Student: The target is an ArpU family phage packaging/lysis transcriptional regulator, and its site is a surface of helices and loops. How does the minibinder sit there?

Target sequence: MYLDQLFPQVDEKATINKVKHFFKVTLPSMERHSHKDVSGMKSPVISDMPRGGSVGNQQEETITRRIYAGQVVDECRKAIECCDAISQQILWSVYVKDNTVMGTQLESGYGETRFRYYKNRACLQFADAFMLEDLHVFQK

Starting binder: SNEEEIKKQRKLAMLRAKVERAKKRILEKGKGKLSEKEYKQLESILQENLERTVRKASESFNQ

Predicted starting complex, target first:
Amino acid sequence: MYLDQLFPQVDEKATINKVKHFFKVTLPSMERHSHKDVSGMKSPVISDMPRGGSVGNQQEETITRRIYAGQVVDECRKAIECCDAISQQILWSVYVKDNTVMGTQLESGYGETRFRYYKNRACLQFADAFMLEDLHVFQK
Amino acid sequence: SNEEEIKKQRKLAMLRAKVERAKKRILEKGKGKLSEKEYKQLESILQENLERTVRKASESFNQ
């Protein structure tokens, strides 16, 4: 690929792990703060209990953090949608819905080696597409 | 080597441009919907995210 000659070499295993961490830790946190999920469902159930008395800056900061968290969720969805069809299916099933790897493999019809290749490739495509954070790790 | 430094600077420039585009898109969506104070806070959060992202990438090259 011509891009490998223009940019630093990617440490693929470390990049894939950083993508997994994003889906396991970062995305759920942003979903909780925003009251959204990455599937695009809106759950603006705001039976929140904001602080009484100190509603000025703290209320605006809480709202702003929720808006920002929602944008991270939206950008994640957009990044998944930029991946190819196989990658989207794997990212949705394995990393968003937490279906088992084995179950997703069986539905795909791929053998273990081929499925692992596509799963890893899906993570790398997501890292390329996600715009709010650099998920790449580079070789020294 | 000079070639590796050029590659690193190219990556950092593209990363900055990528995050900047996302920041601008998000701020456009908030324009007219947020109070002036909320908009400035969101802009500050997005700017901090941009700077942090580029700094972390730059630091990863200096291991």

Tutor: Binder helix 1 runs from target F7 and P8, past M131 and L132, to Q71 and E75. Helix 2 returns along target T64 and Y68 toward F138. Every structure here, and every gain, loss or tie, is computed rather than measured.

Student: Each step mutates the parent, the best binder so far. What does E to H at position 38 do?

Tutor: It ranks far worse. Binder E38, in helix 2, only grazes target E60, I63 and T64, yet the variant has no reliable placement. Such faint contacts don't explain the loss.

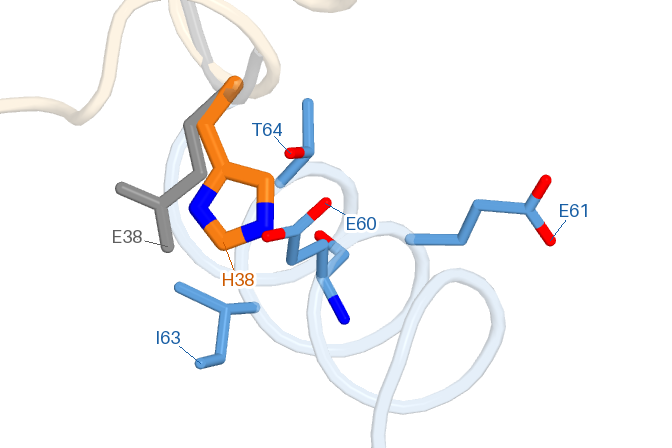
E to H at position 38, overlaid on the parent's pose, with the old side chain gray, the new orange, and target E60, I63 and T64 blue. The close-ups each come from a single predicted structure, whose polar contacts are dashed; the text goes by what most predictions agree on, which may be fewer bonds.

Student: And L to A at position 15, with F to H at position 61?

Tutor: The pair comes out far behind in the prediction. Binder L15 rests against target D134, and F61 against target P8 and F138. Both mutations remove nonpolar surface, which may be why the pose becomes uncertain.

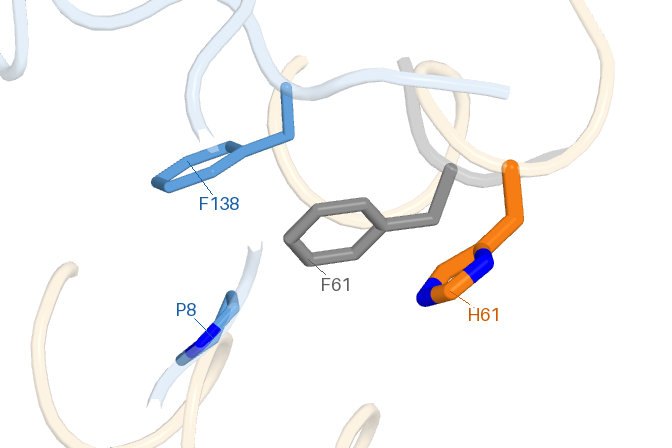
F to H at position 61, with target P8 and F138.

Student: What about E to Y at position 38, with A to H at position 57?

Tutor: That ranks far worse, with no dependable pose. Binder A57, in helix 2, just brushes target D134. Both side chains grow, but neither can be blamed alone.

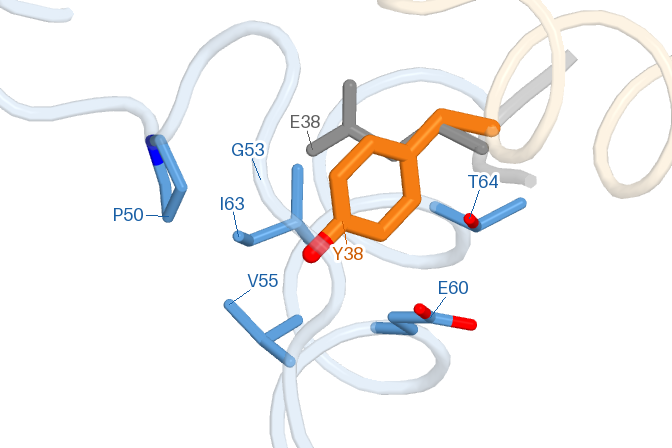
E to Y at position 38, with target E60, I63 and T64.

Student: And E to R at position 38?

Tutor: It is predicted to be very harmful. Arginine might seem a partner for nearby target E60, but no trustworthy pose emerges to support that pairing.

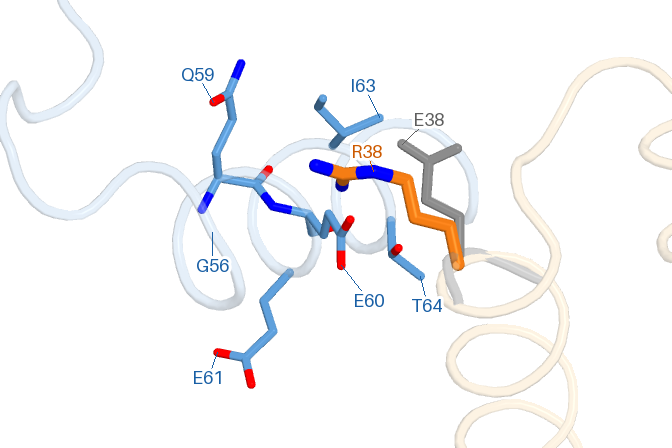
E to R at position 38, overlaid on the parent's pose near target E60, E61 and T64.

Student: How does M to Q at position 14 fare?

Tutor: It ranks far worse. Binder M14, in helix 1, lies against target F7, and the variant's placement is uncertain. A polar amide probably suits that ring less than methionine does.

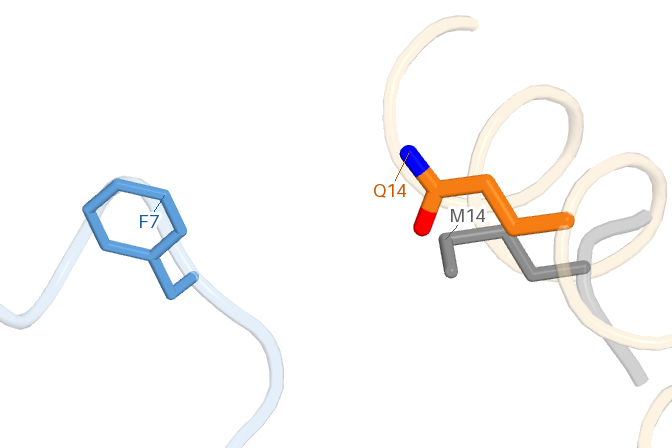
M to Q at position 14, with target F7.

Student: What of R to W at position 25, with K to I at position 29?

Tutor: They are predicted to destabilize the complex greatly. In helix 1, R25 forms a salt bridge with target E75, and K29 hydrogen-bonds to target Q71. Both sit near the like charge of target K78, but removing their charges leaves no convincing pose, perhaps because the polar bonds outweigh the repulsion.

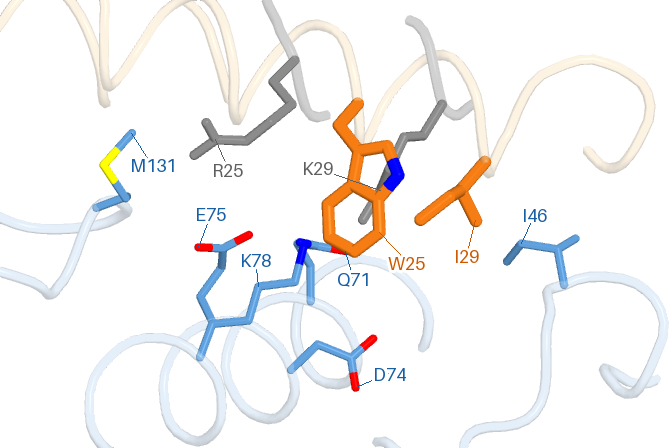
R to W at position 25 and K to I at position 29, with target Q71, E75 and K78.

Student: And I to E at position 6, with R to Q at position 21?

Tutor: This step ranks far worse, without a settled pose. Binder I6 has no lasting target contact and R21 hardly reaches target M131, so the contacts offer no explanation.

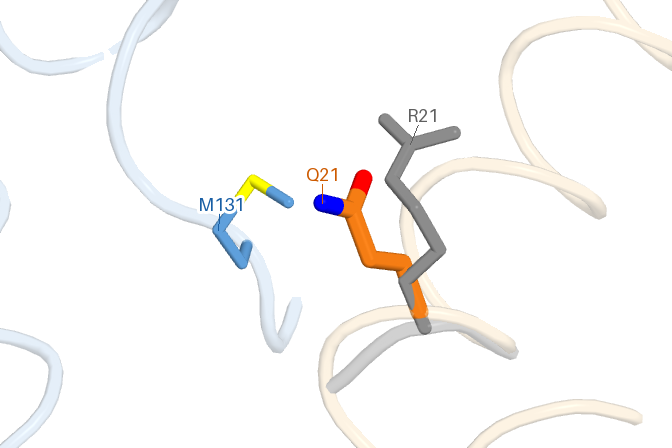
R to Q at position 21, with target M131.

Student: What does R to M at position 25 do alone?

Tutor: It comes out far behind in the prediction and can't be placed reliably. Methionine is long and flexible but uncharged, which suggests that the bridge to target E75 matters.

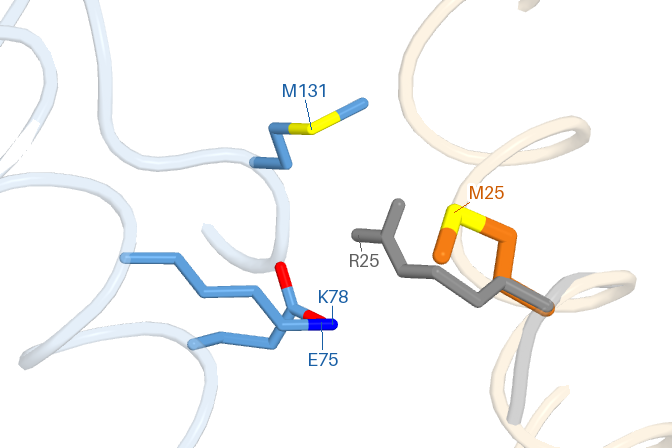
R to M at position 25, overlaid on the parent's pose near target E75, K78 and M131.

Student: How about K to W at position 7, with M to W at position 14?

Tutor: The pair is predicted to be very harmful. Binder K7 lies along target L6, F7 and P8, and binder M14 shares that F7. Two large rings may crowd this patch, though the pose is too uncertain to tell.

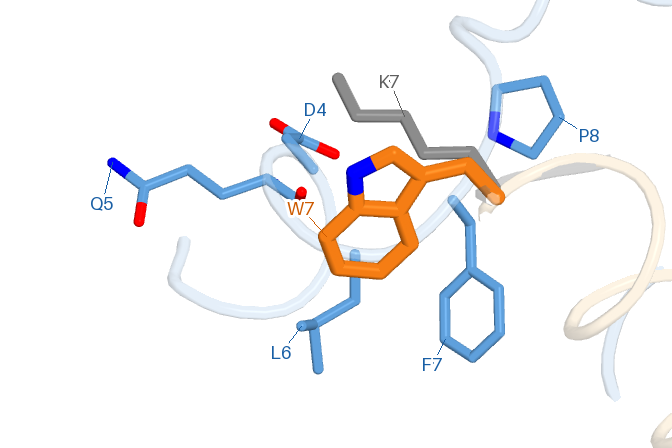
K to W at position 7, overlaid on the parent's pose near target L6, F7 and P8.

Student: And I to N at position 26?

Tutor: It ranks far worse, so the start remains the parent. Binder I26, in helix 1, nestles against target Q71 and L132. Polar asparagine gives no clear pose, plausibly because it can't supply that nonpolar packing.

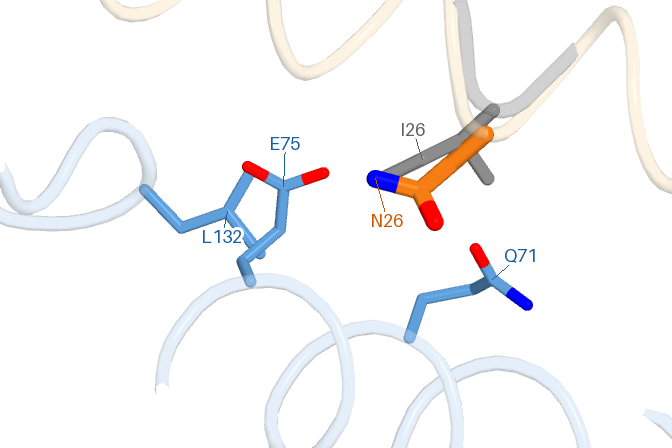
I to N at position 26, overlaid on the parent's pose near target Q71, E75 and L132.

Student: What about R to M at position 21, with F to L at position 61?

Tutor: This ranks far better and becomes the parent. Binder M21 packs against target M131, which arginine only skimmed, while L61 keeps the contacts with target P8 and F138. Pairing two nonpolar methionines may help, but the credit can't be divided between the mutations.

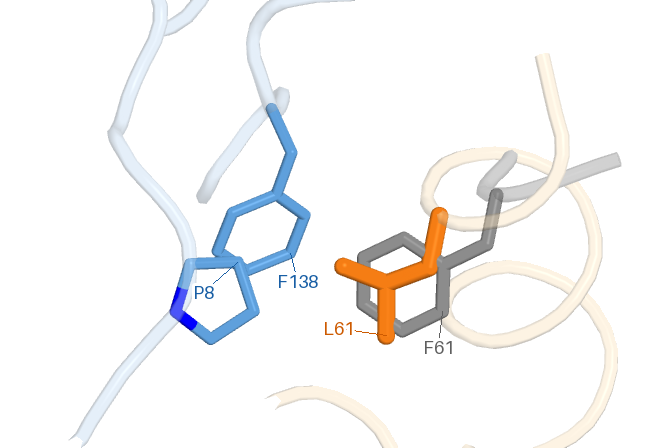
F to L at position 61, with target P8 and F138.

Student: And R to Y at position 25?

Tutor: It is predicted to destabilize the complex severely, leaving no reliable pose. Like tryptophan and methionine, tyrosine offers target E75 no positive charge, the likely common cause.

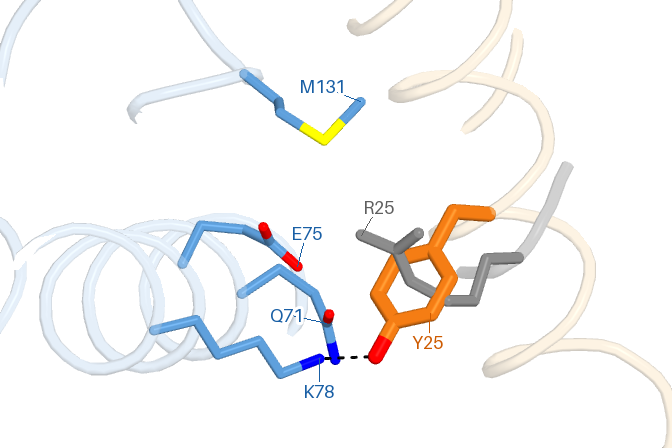
R to Y at position 25, with target Q71, E75 and K78.

Student: How does K to Y at position 11 fare?

Tutor: It is predicted to be helpful and is carried forward. Binder K11, in helix 1, touches target P8 and F138, hydrogen-bonds to H136 and forms a salt bridge with D134. Tyrosine trades that bridge for a hydrogen bond, keeps the other contacts and adds packing against target F7 and D134. A ring tipped with a hydroxyl seems to suit this partly nonpolar, partly polar patch.

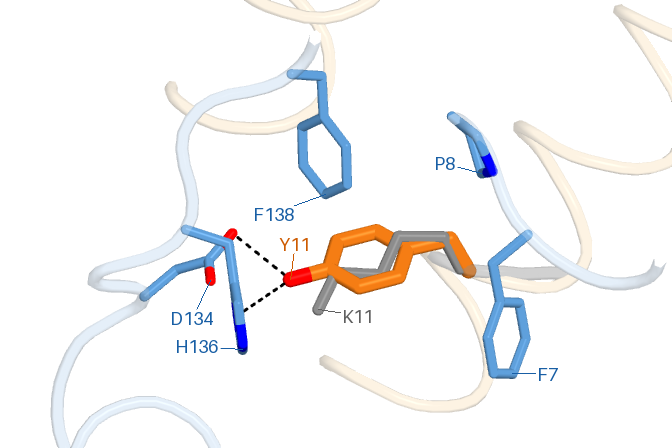
K to Y at position 11, with target F7, P8, D134, H136 and F138.

Student: What of Q to Y at position 41, with L to Y at position 46?

Tutor: They rank far worse. In helix 2, Y41 packs against target E61 and T64 but loses glutamine's hydrogen bond to T64. Binder Y46 keeps leucine's contact with target Y68 and reaches Q71 and L132. Meanwhile, binder K29 loses its bonds to target Q71 and D74. The added packing apparently fails to repay the lost polar bonds.

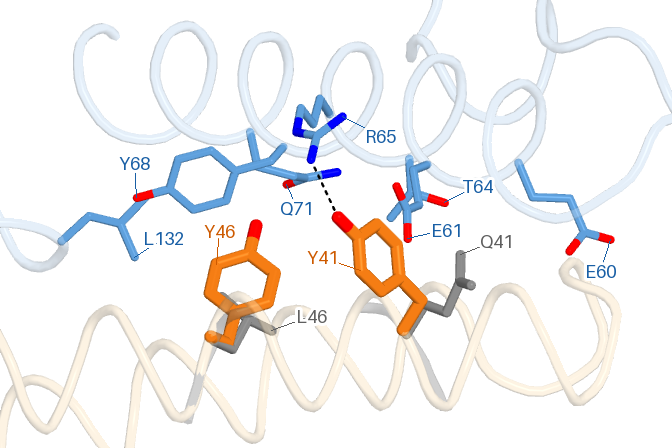
Q to Y at position 41 and L to Y at position 46, with target E61, T64, Y68 and Q71.

Student: And I to F at position 26?

Tutor: It comes out far behind in the prediction. The ring keeps target Q71 but exchanges L132 for V45, and the binder shifts. Its Y11 leaves target P8, and its K18 and K29 lose hydrogen bonds. Taken with asparagine, this suggests that both shape and nonpolar character matter here.

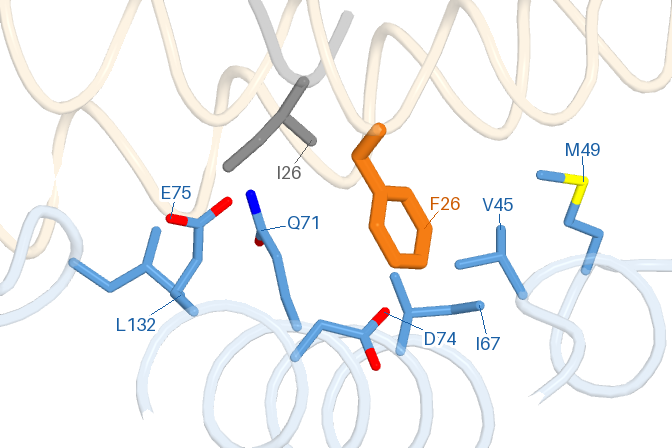
I to F at position 26, with target V45, Q71 and L132.

Student: What about G to F at position 30, with S to Q at position 60?

Tutor: The pair ranks better and joins the parent. Neither old residue has a steady target contact. Now F30, ending helix 1, packs against target I46, I67 and Q71. In helix 2, Q60 touches target V137 and hydrogen-bonds to the backbone of H136 and F138. Either longer side chain could account for the gain, which comes although binder K29 loses its bond to target Q71.

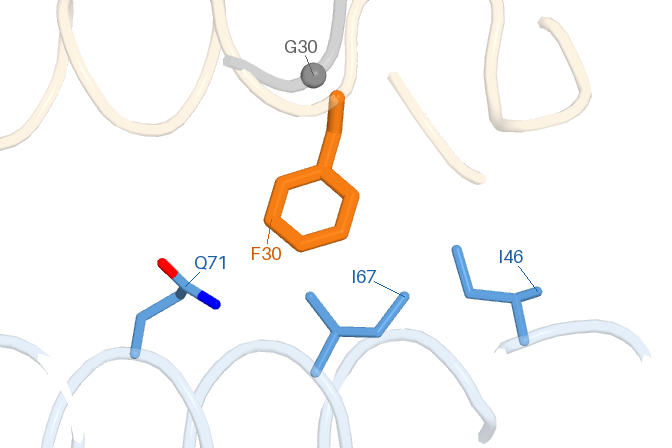
G to F at position 30, with target I46, I67 and Q71.

Student: And M to F at position 21, with R to K at position 52?

Tutor: They are predicted to be harmless but bring no gain, so the parent stays. Binder F21 covers target M131 as methionine does, suggesting that either nonpolar group serves. Neither residue at position 52 engages the target steadily.

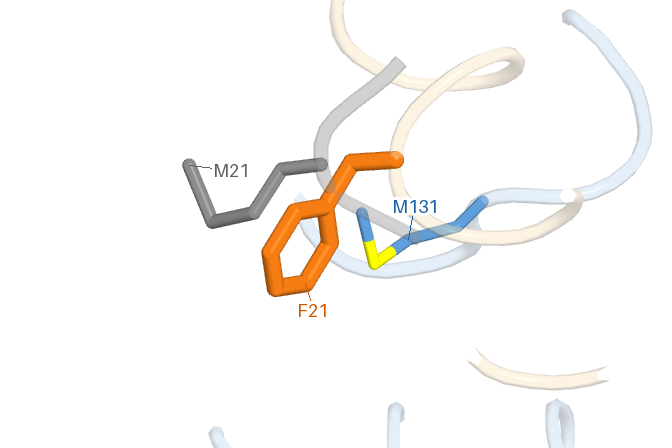
M to F at position 21, with target M131.

Student: How about E to D at position 38, with L to M at position 61?

Tutor: This ranks about the same and isn't kept. Binder M61 still meets target P8 and F138. Binder D38 loses the parent's packing against target T64 and sits near the like charge of E60. Position 38 seems to tolerate a small acid, though the contacts don't show why.

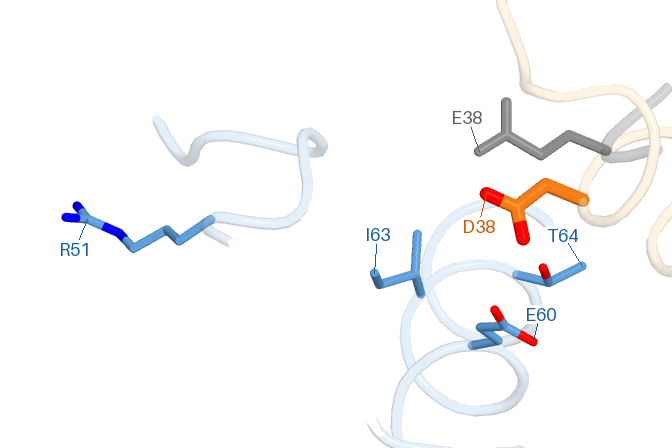
E to D at position 38, with target R51, E60 and T64.

Student: And K to F at position 7, with Y to V at position 11?

Tutor: That step is predicted to be very harmful, and no credible pose remains. Binder K7 lines target Q5 through P8, where a ring may fit poorly, and valine can't make tyrosine's hydrogen bonds to target D134 and H136. Either mutation could be responsible.

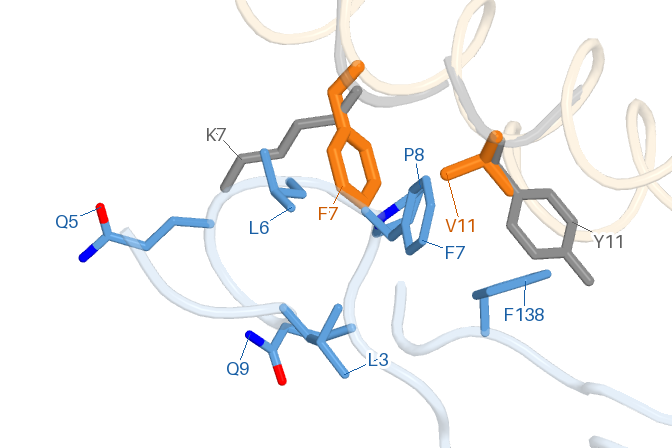
K to F at position 7 and Y to V at position 11, overlaid on the parent's pose near target L6, F7, P8 and F138.

Student: Which design is best overall?

Tutor: The current parent, which carries Y11, M21, F30, Q60 and L61 and ranks far better than the start.

Its sequence: SNEEEIKKQRYLAMLRAKVEMAKKRILEKFKGKLSEKEYKQLESILQENLERTVRKASEQLNQ

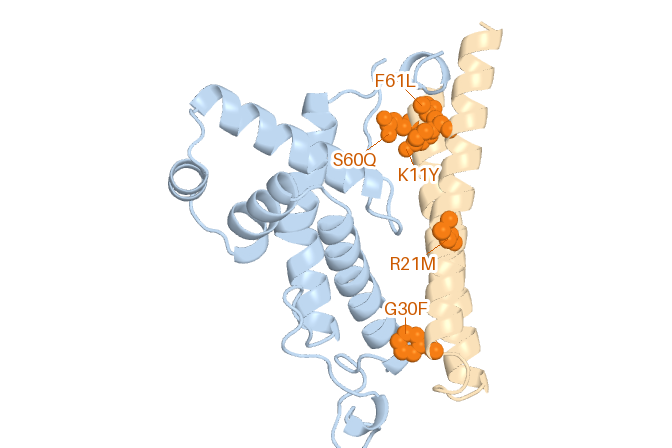
The whole final complex, with the target pale blue, the binder pale orange and side chains that differ from the start as orange spheres.

Student: So what does this target want from a binder?

Tutor: Single mutations give the clearest evidence. The predictions favor tyrosine at binder position 11 between the target's loops, methionine at 14 against target F7, positively charged arginine at 25 facing target E75, and compact, nonpolar isoleucine at 26 beside target L132.

Paired mutations suggest nonpolar side chains at 21 and 61, for target M131 and for P8 and F138 respectively. They also point to phenylalanine at 30 by target I46 and I67, and hydrogen-bonding glutamines at 41 and 60.

The predictions favor keeping position 38 acidic. They disfavor an uncharged residue at 25, polar amides at 14 or 26, and a ring at 26. Rings at 7, 14, 41 and 46 also look risky, though those appear only in paired mutations.